Q: The target is a response regulator receiver domain-containing protein from Bacteroidota: MKKLDCILLVDDNDADNYYHQMIIEEVGCAEAILALENAFDALDYIKSVDESVEQATPNIIFLDINMPGMNGWEFLDEYEKLSKEQKANVMVIMLSTSQNPDDKIKAKAKYGILEFVNKPLTEETLKKLIKKHFPDVLE

The starting design is an 80-residue minibinder: MPLFRRSRRERERERRAYRELMRYLDERYGDMISPRQRRQAEGFIEYEARRVGRSGSLNIDGGIRSLDQLIFYLLNYMPQ

The predicted pose of the binder on its target:
Amino acid sequence: MKKLDCILLVDDNDADNYYHQMIIEEVGCAEAILALENAFDALDYIKSVDESVEQATPNIIFLDINMPGMNGWEFLDEYEKLSKEQKANVMVIMLSTSQNPDDKIKAKAKYGILEFVNKPLTEETLKKLIKKHFPDVLE
Amino acid sequence: MPLFRRSRRERERERRAYRELMRYLDERYGDMISPRQRRQAEGFIEYEARRVGRSGSLNIDGGIRSLDQLIFYLLNYMPQ
């Protein structure tokens, strides 16, 4: 079974990070899972990937909106400033409690975000996302 | 020698958080969760206790709220 190299979870909620890591492990779709508690650490990780052969490039970033300090929208503003090479082959997926349709519209219109998922991420939803965007995985 | 440089206060916060969260798990949820669900809750408590230990303050109430959220997920989305 082919796996993604790395999935990055960016969320200040430790229970959500722990549970979603369990879900990703149960599906078995990734070689590495990294859970970061804030947007600053996520940006630092992404910037450092080119500088270290030991750090896996994320294929998916699951990004929460409501975080203290730098929220998900502010993360995306900073993320958009990164080089094409830093963002290459990365898919950002919003993972949020928000039921506000304006958030989904904003994510797509302003940032080109293709997927907006409500918490919690389930095995079923994760499998659907993988089949849709990474069809070689989970065969 | 990786643990020699952790402060005594950090170790004390971690141990306190672990005991308090385990007590809360037993008192609140002890007969409500399966052995599989309990193993996941205990794993989370270890993770959370280390996080609380590394923080600048003892946040037991925050840890309890996080544990309640995790148990909610286990009961509703992880079959026994």

How does it sit?

A: The structures here are models, so every effect on binding is a prediction rather than a measurement. The binder's second and third helices lie against the target's helical stretch from D14 to E26 and reach the loop around P120. Binder F44, Y47, L70 and Y73 gather around target Y18 and Y19, while binder R51 and R36 form salt bridges with target D14 and E26.

Q: Binder F44 packs against target D14, A15 and Y18, and binder Y77 against P120. Is F44Y/Y77F predicted to improve on the start?

A: No, it is a large step backward. Y44 hydrogen-bonds to target D14 but leaves A15, and F77 keeps P120. Binder Y47 and R51 lose packing, so the added hydroxyl may disturb its neighbors.

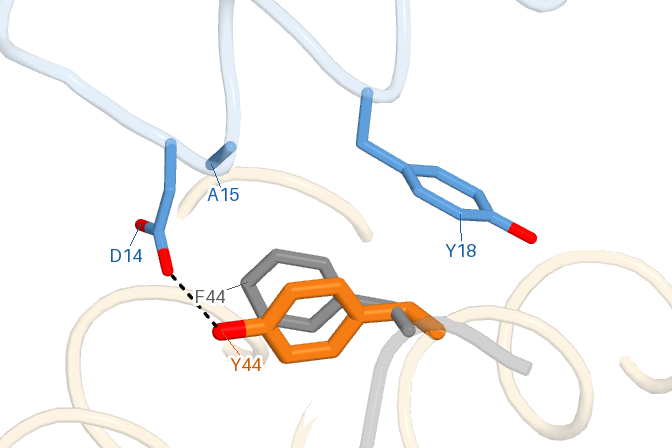
F44Y beside target D14, A15 and Y18, with the old side chain gray, the new one orange and target residues blue. In every panel, a dashed line is a polar contact in that particular model; the text goes by what most predictions agree on, which may be fewer bonds.

Q: R36A/F44E replaces the arginine paired with target E26 and that same phenylalanine. Is predicted binding stronger or weaker?

A: Much weaker, with no reliable placement on the target. Losing a salt bridge and putting an acid near target D14 could both contribute.

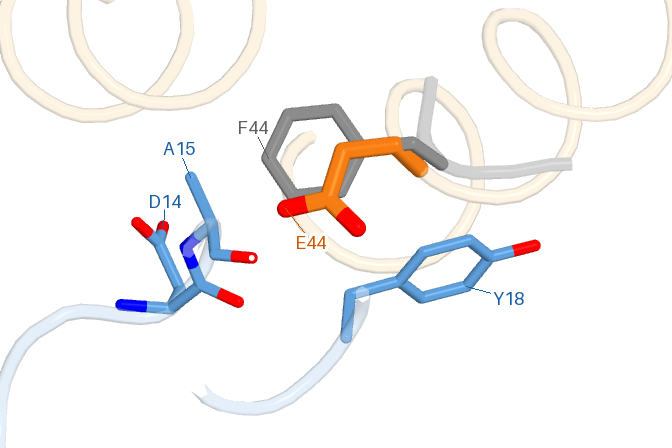
F44E overlaid on the earlier pose, near target D14, A15 and Y18.

Q: Binder E48 lies near the like-charged target D14, and M78 rests on target M22. How does E48K/M78Y change predicted affinity?

A: It probably raises it, and this becomes the baseline. K48 forms a salt bridge with target D14, although binder R51 loses its own. Y78 packs against target Y19, M22 and E26 and hydrogen-bonds to E26. Both relieving repulsion and covering more surface plausibly help.

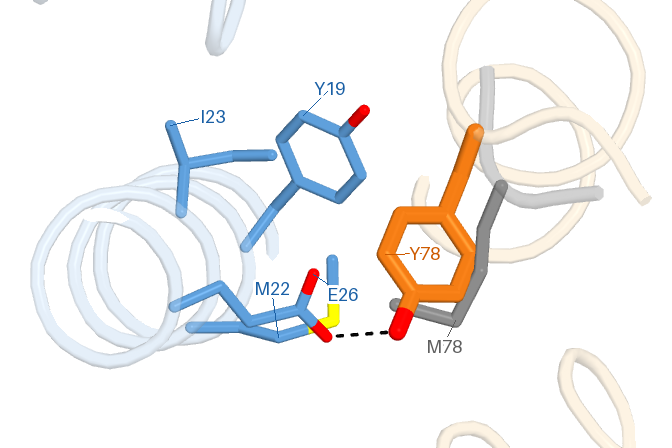
M78Y with target Y19, M22, I23 and E26.

Q: F44I/L70F changes the ring on target D14, A15 and Y18 and the leucine on Y18 and Y19. Is it predicted to bind more strongly?

A: No, it appears far weaker, so the baseline stays. I44 loses target D14, F70 adds M22, and binder Y47 shifts off Y18. Redistributing bulk may spoil the fit around that tyrosine.

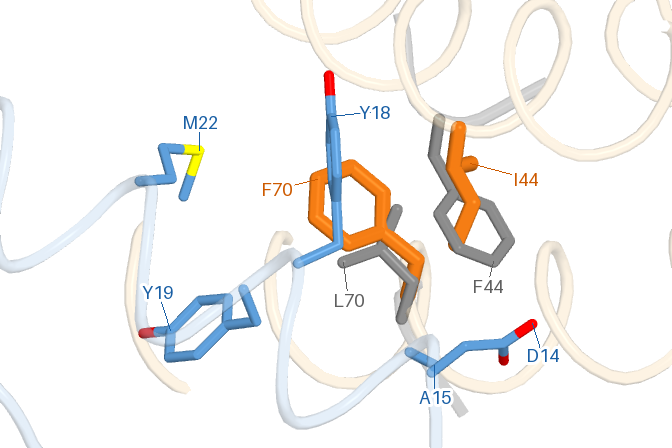
F44I/L70F with target D14, A15, Y18, Y19 and M22.

Q: Binder L70 contacts target Y18 and Y19, while Y77 packs on P120 and has a backbone hydrogen bond with Y19. Would L70V/Y77F be a predicted gain or loss?

A: A gain, and both mutations enter the baseline. V70 sits against target A15, F77 covers P120 and T122, and binder R51 regains its bridge to D14. The smaller valine may let the helices settle better. Y77F also appears in the unfavorable F44Y design, which casts suspicion on F44Y without proving it responsible.

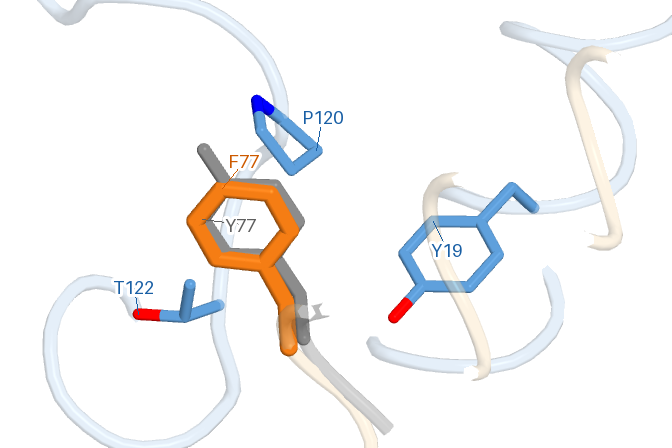
Y77F with target Y19, P120 and T122.

Q: Binder G43 has a backbone hydrogen bond with target Y18. Y73 hydrogen-bonds to D16 and packs against D16, Y19 and P120, and L74 touches Y19. What does G43S/Y73K/L74R do to the modeled complex?

A: It weakens it greatly, leaving no dependable pose. Two positive charges replacing the packing around target Y19 are a plausible cause, though serine could also crowd Y18.

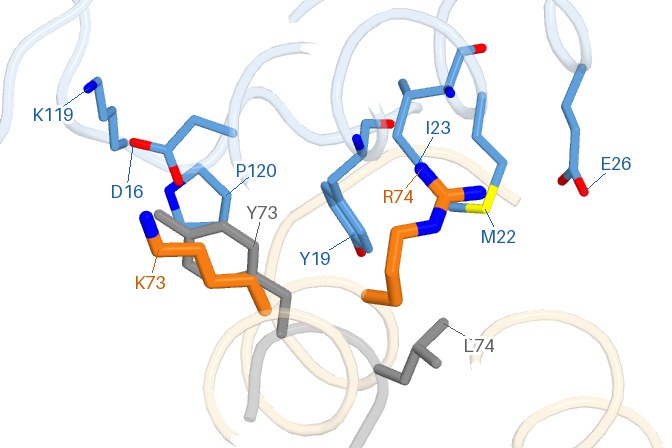
Y73K/L74R overlaid on the earlier pose, with target residues including D16, Y19 and P120.

Q: Binder Y47 lies on target D14 and Y18, S66 hydrogen-bonds to D14, and F77 covers P120 and T122. Is Y47W/S66R/F77M a predicted improvement?

A: No, a major setback. W47 keeps its partners and R66 bridges to target D14, but M77 trades the loop for Y19. Binder Y78 also loses M22, I23 and its hydrogen bond to E26. These losses seem to outweigh the added salt bridge.

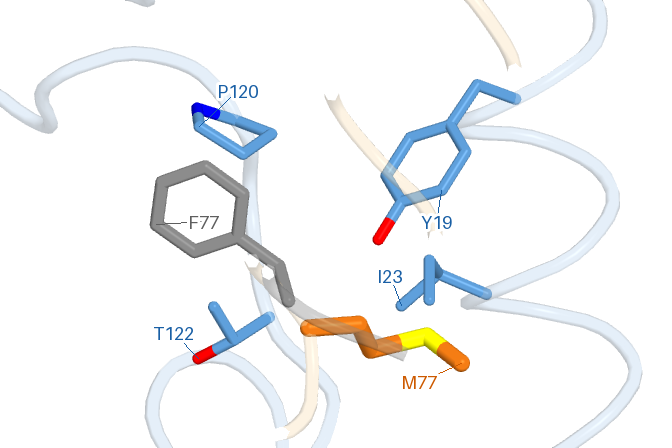
F77M with target Y19, I23, P120 and T122.

Q: G43Q/F44M/Y47L changes three residues contacting target Y18, with F44 also on A15 and Y47 on D14. Stronger or weaker in the prediction?

A: Weaker. Q43 only grazes target Y18, while M44 and L47 pack against it alone. The two rings probably span this surface better than their aliphatic replacements.

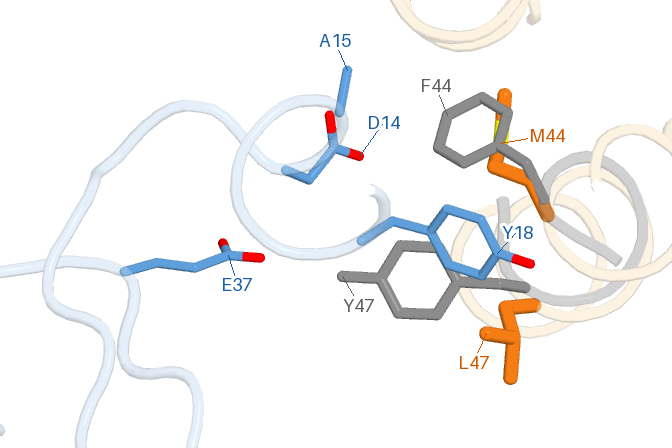
F44M/Y47L with target D14, A15, Y18 and E37.

Q: Binder L74 touches target Y19, and F77 rests on P120 and T122. How does L74Y/F77M affect expected affinity?

A: It probably lowers it sharply. Y74 adds target M22, while binder Y78 loses M22 and its E26 hydrogen bond. M77 keeps only P120. Both F77M designs disrupt Y78, suggesting that the phenylalanine supports its neighbor.

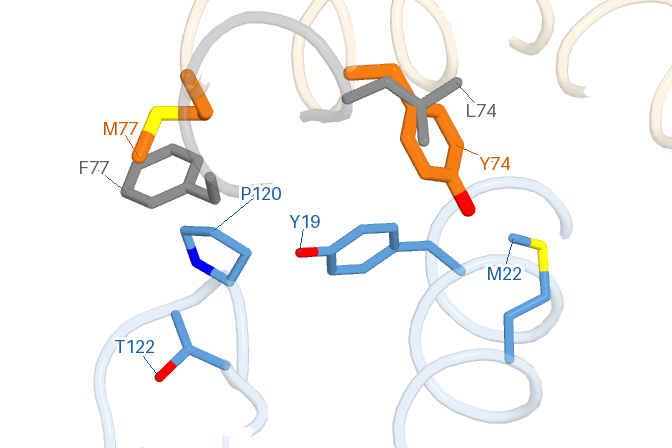
L74Y/F77M with target Y19, M22, P120 and T122.

Q: Binder Q40 packs on target M22 and hydrogen-bonds to E26, and Y73 spans D16, Y19 and P120. Is Q40L/Y73M predicted to bind more tightly?

A: No, it appears much weaker. L40 keeps target M22 and gains a backbone hydrogen bond with Y18, while M73 touches only A15 and Y19. Neither side chain can hydrogen-bond to the target's acids, which likely matters.

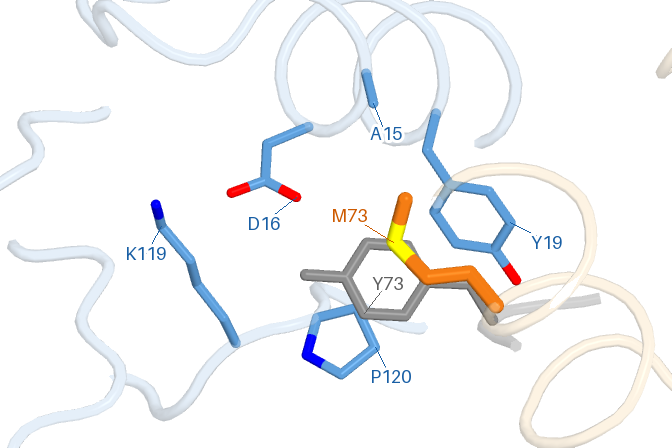
Y73M with target A15, D16, Y19, K119 and P120.

Q: Y73I/F77L replaces both rings that meet target P120. A predicted gain or loss?

A: A heavy loss, and the binder's position becomes uncertain. Aromatic faces stack well against proline, and these smaller side chains probably cannot reproduce that fit or the hydrogen bond to target D16.

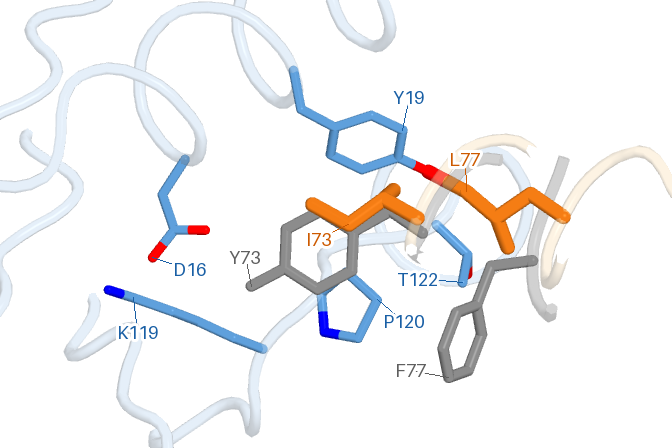
Y73I/F77L with target D16, Y19, K119, P120 and T122.

Q: Binder Y47 contacts target D14 and Y18, while Y78 covers M22, I23 and E26 and hydrogen-bonds to E26. What does Y47F/Y78K do to the complex's predicted strength?

A: It weakens it. F47 keeps both partners, but K78 finds no lasting contact despite the nearby target E26. Lost packing at 78 is the likelier cause.

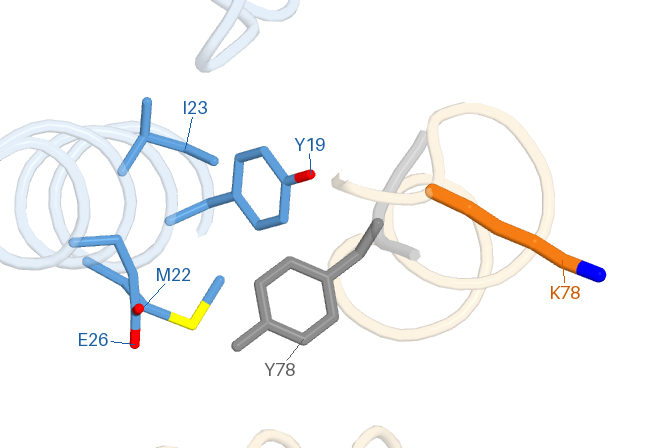
Y78K with target Y19, M22, I23 and E26.

Q: L74I/Y78F alters the leucine on target Y19 and the tyrosine bonded to E26. Is it expected to improve on the baseline?

A: No, it falls far behind. I74 moves to target M22, and F78 packs broadly but cannot hydrogen-bond to E26. Binder G43 and Y47 also lose Y18. The missing hydroxyl or isoleucine's branching could be responsible.

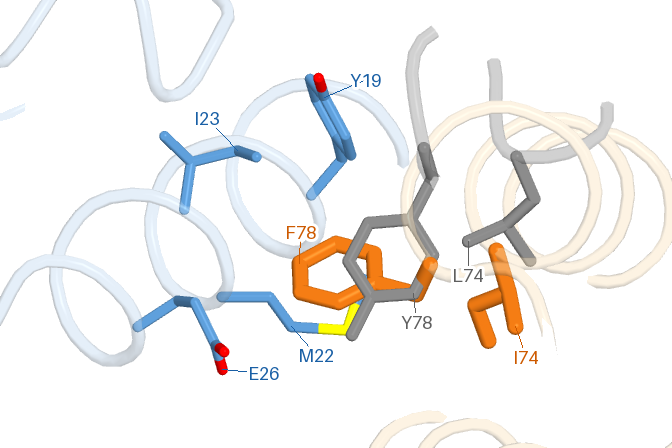
L74I/Y78F with target Y19, M22, I23 and E26.

Q: Binder F44 sits on target A15 and Y18, and Y73 on D16, Y19 and P120. Is F44W/Y73H stronger or weaker as modeled?

A: Far weaker, without a trustworthy pose. Aromatic character alone seems insufficient: tryptophan may be too bulky, and histidine too short to span tyrosine's contacts.

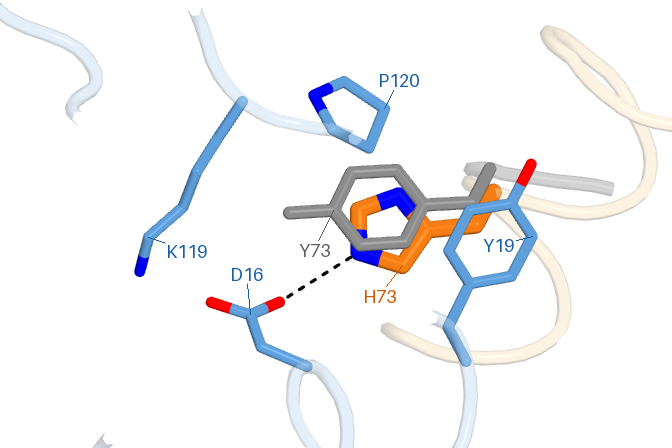
Y73H with target D16, Y19, K119 and P120.

Q: Binder M32 has no consistent target contact, Q40 meets M22 and E26, and Q69 rests on A15. How does M32Q/Q40K/Q69R change predicted affinity?

A: It probably raises it, and all three join the baseline. K40 keeps target M22 and forms a salt bridge with E26. R69 packs against and bridges to D16, although it approaches the positive K119 and binder S66 loses its bond to D14. Q32 stays out of contact, so the two new charge pairs are the likeliest explanation.

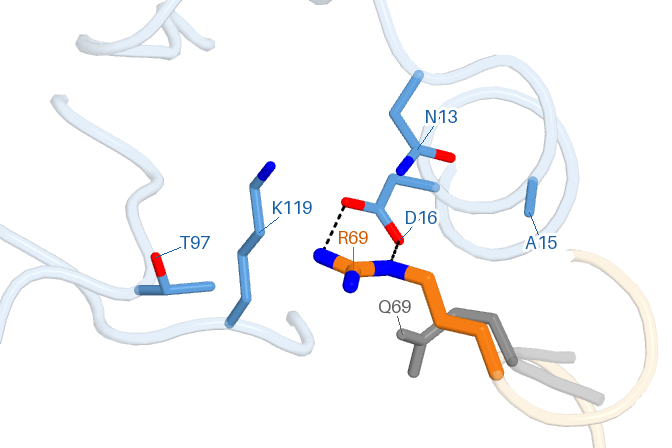
Q69R with target N13, A15, D16, T97 and K119.

Q: F44G/Y73I removes the rings on target A15 and Y18 and on D16, Y19 and P120. Is stronger binding predicted?

A: No, it appears much weaker. G44 retains only a backbone hydrogen bond with target Y18. I73 keeps Y19 and P120 but loses D16. Both changes presumably leave gaps in the center of the interface.

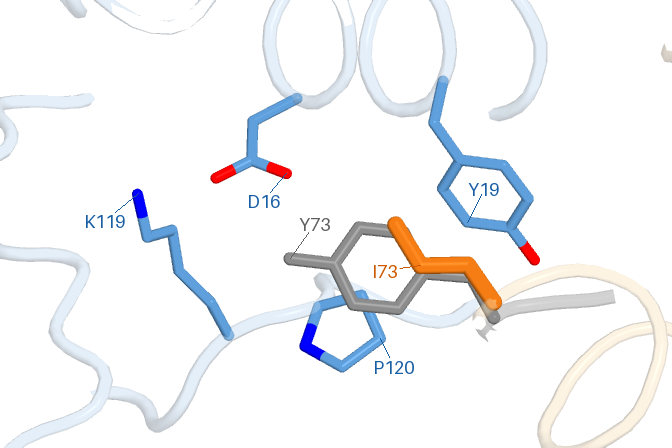
Y73I with target D16, Y19, K119 and P120.

Q: Binder Y47 packs against target D14 and Y18, and Y78 against M22, I23 and E26. Would Y47G/Y78E be a predicted gain or loss?

A: A loss. G47 makes no stable contact, and E78 puts a negative charge near target E26. Reduced packing and repulsion probably both count.

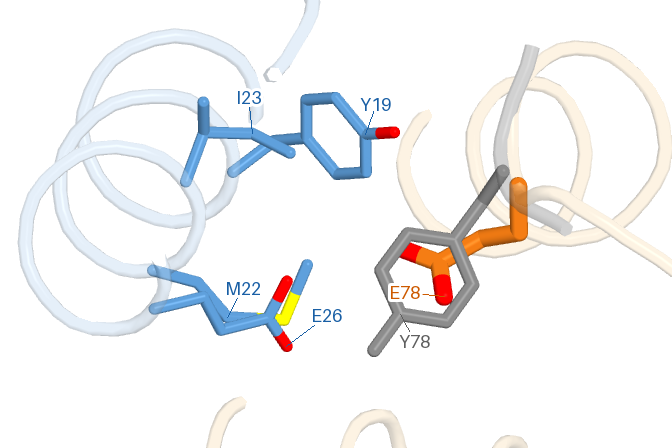
Y78E with target Y19, M22, I23 and E26.

Q: Binder R36 bridges to target E26, R69 bridges to D16, and F77 covers P120 and T122. What does R36L/R69N/F77R do to the modeled complex?

A: It weakens it severely. L36 loses contact, and N69 only brushes target N13 and A15. R77 bridges to E26 and E123 but leaves P120 and T122, and binder Y78 loses its packing. The new charge pairs apparently cannot repay those losses.

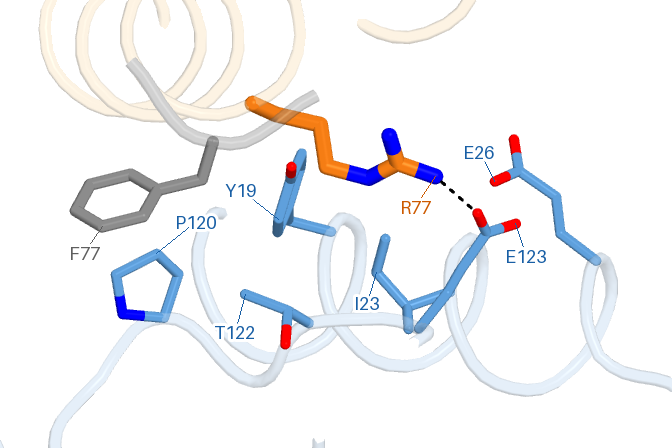
F77R with target Y19, I23, E26, P120, T122 and E123.

Q: Which design is best overall?

A: The one carrying M32Q/Q40K/E48K/Q69R/L70V/Y77F/M78Y, which has a confidently modeled interface and is predicted to bind far better than the start: MPLFRRSRRERERERRAYRELMRYLDERYGDQISPRQRRKAEGFIEYKARRVGRSGSLNIDGGIRSLDRVIFYLLNFYPQ

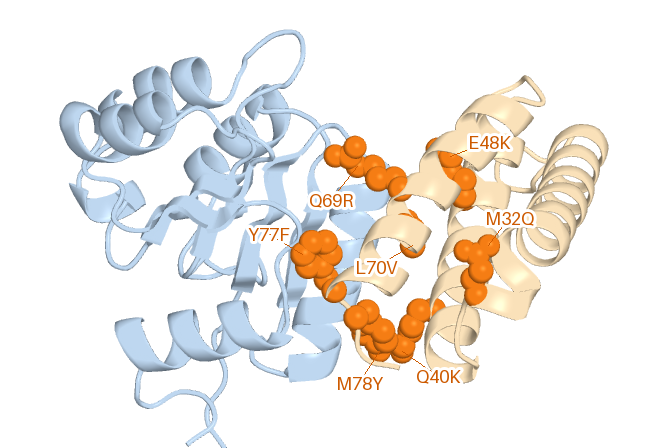
The final complex, with the target pale blue, the binder pale orange and side chains that differ from the start as orange spheres.

Q: What does this target want from a binder?

A: The predictions favor an aromatic center bordered by positive charges. Binder F44 and a ring at 47 cover target Y18, with G43 alongside. Y73 joins target D16, Y19 and P120, F77 covers P120 and T122, and Y78 packs on M22 and I23 while hydrogen-bonding to E26. Modest aliphatic side chains suit 70 and 74, with valine on target A15 and leucine on Y19.

Around that center, binder K48 and R51 pair with target D14, R69 with D16, and R36 and K40 with E26. The models disfavor acids near these carboxylates, rings at 70 or 74, and charges in place of central packing residues. Every design replacing F44 or Y73 is predicted to bind more weakly. Since the mutations all come in combinations, these preferences for individual positions remain inferences.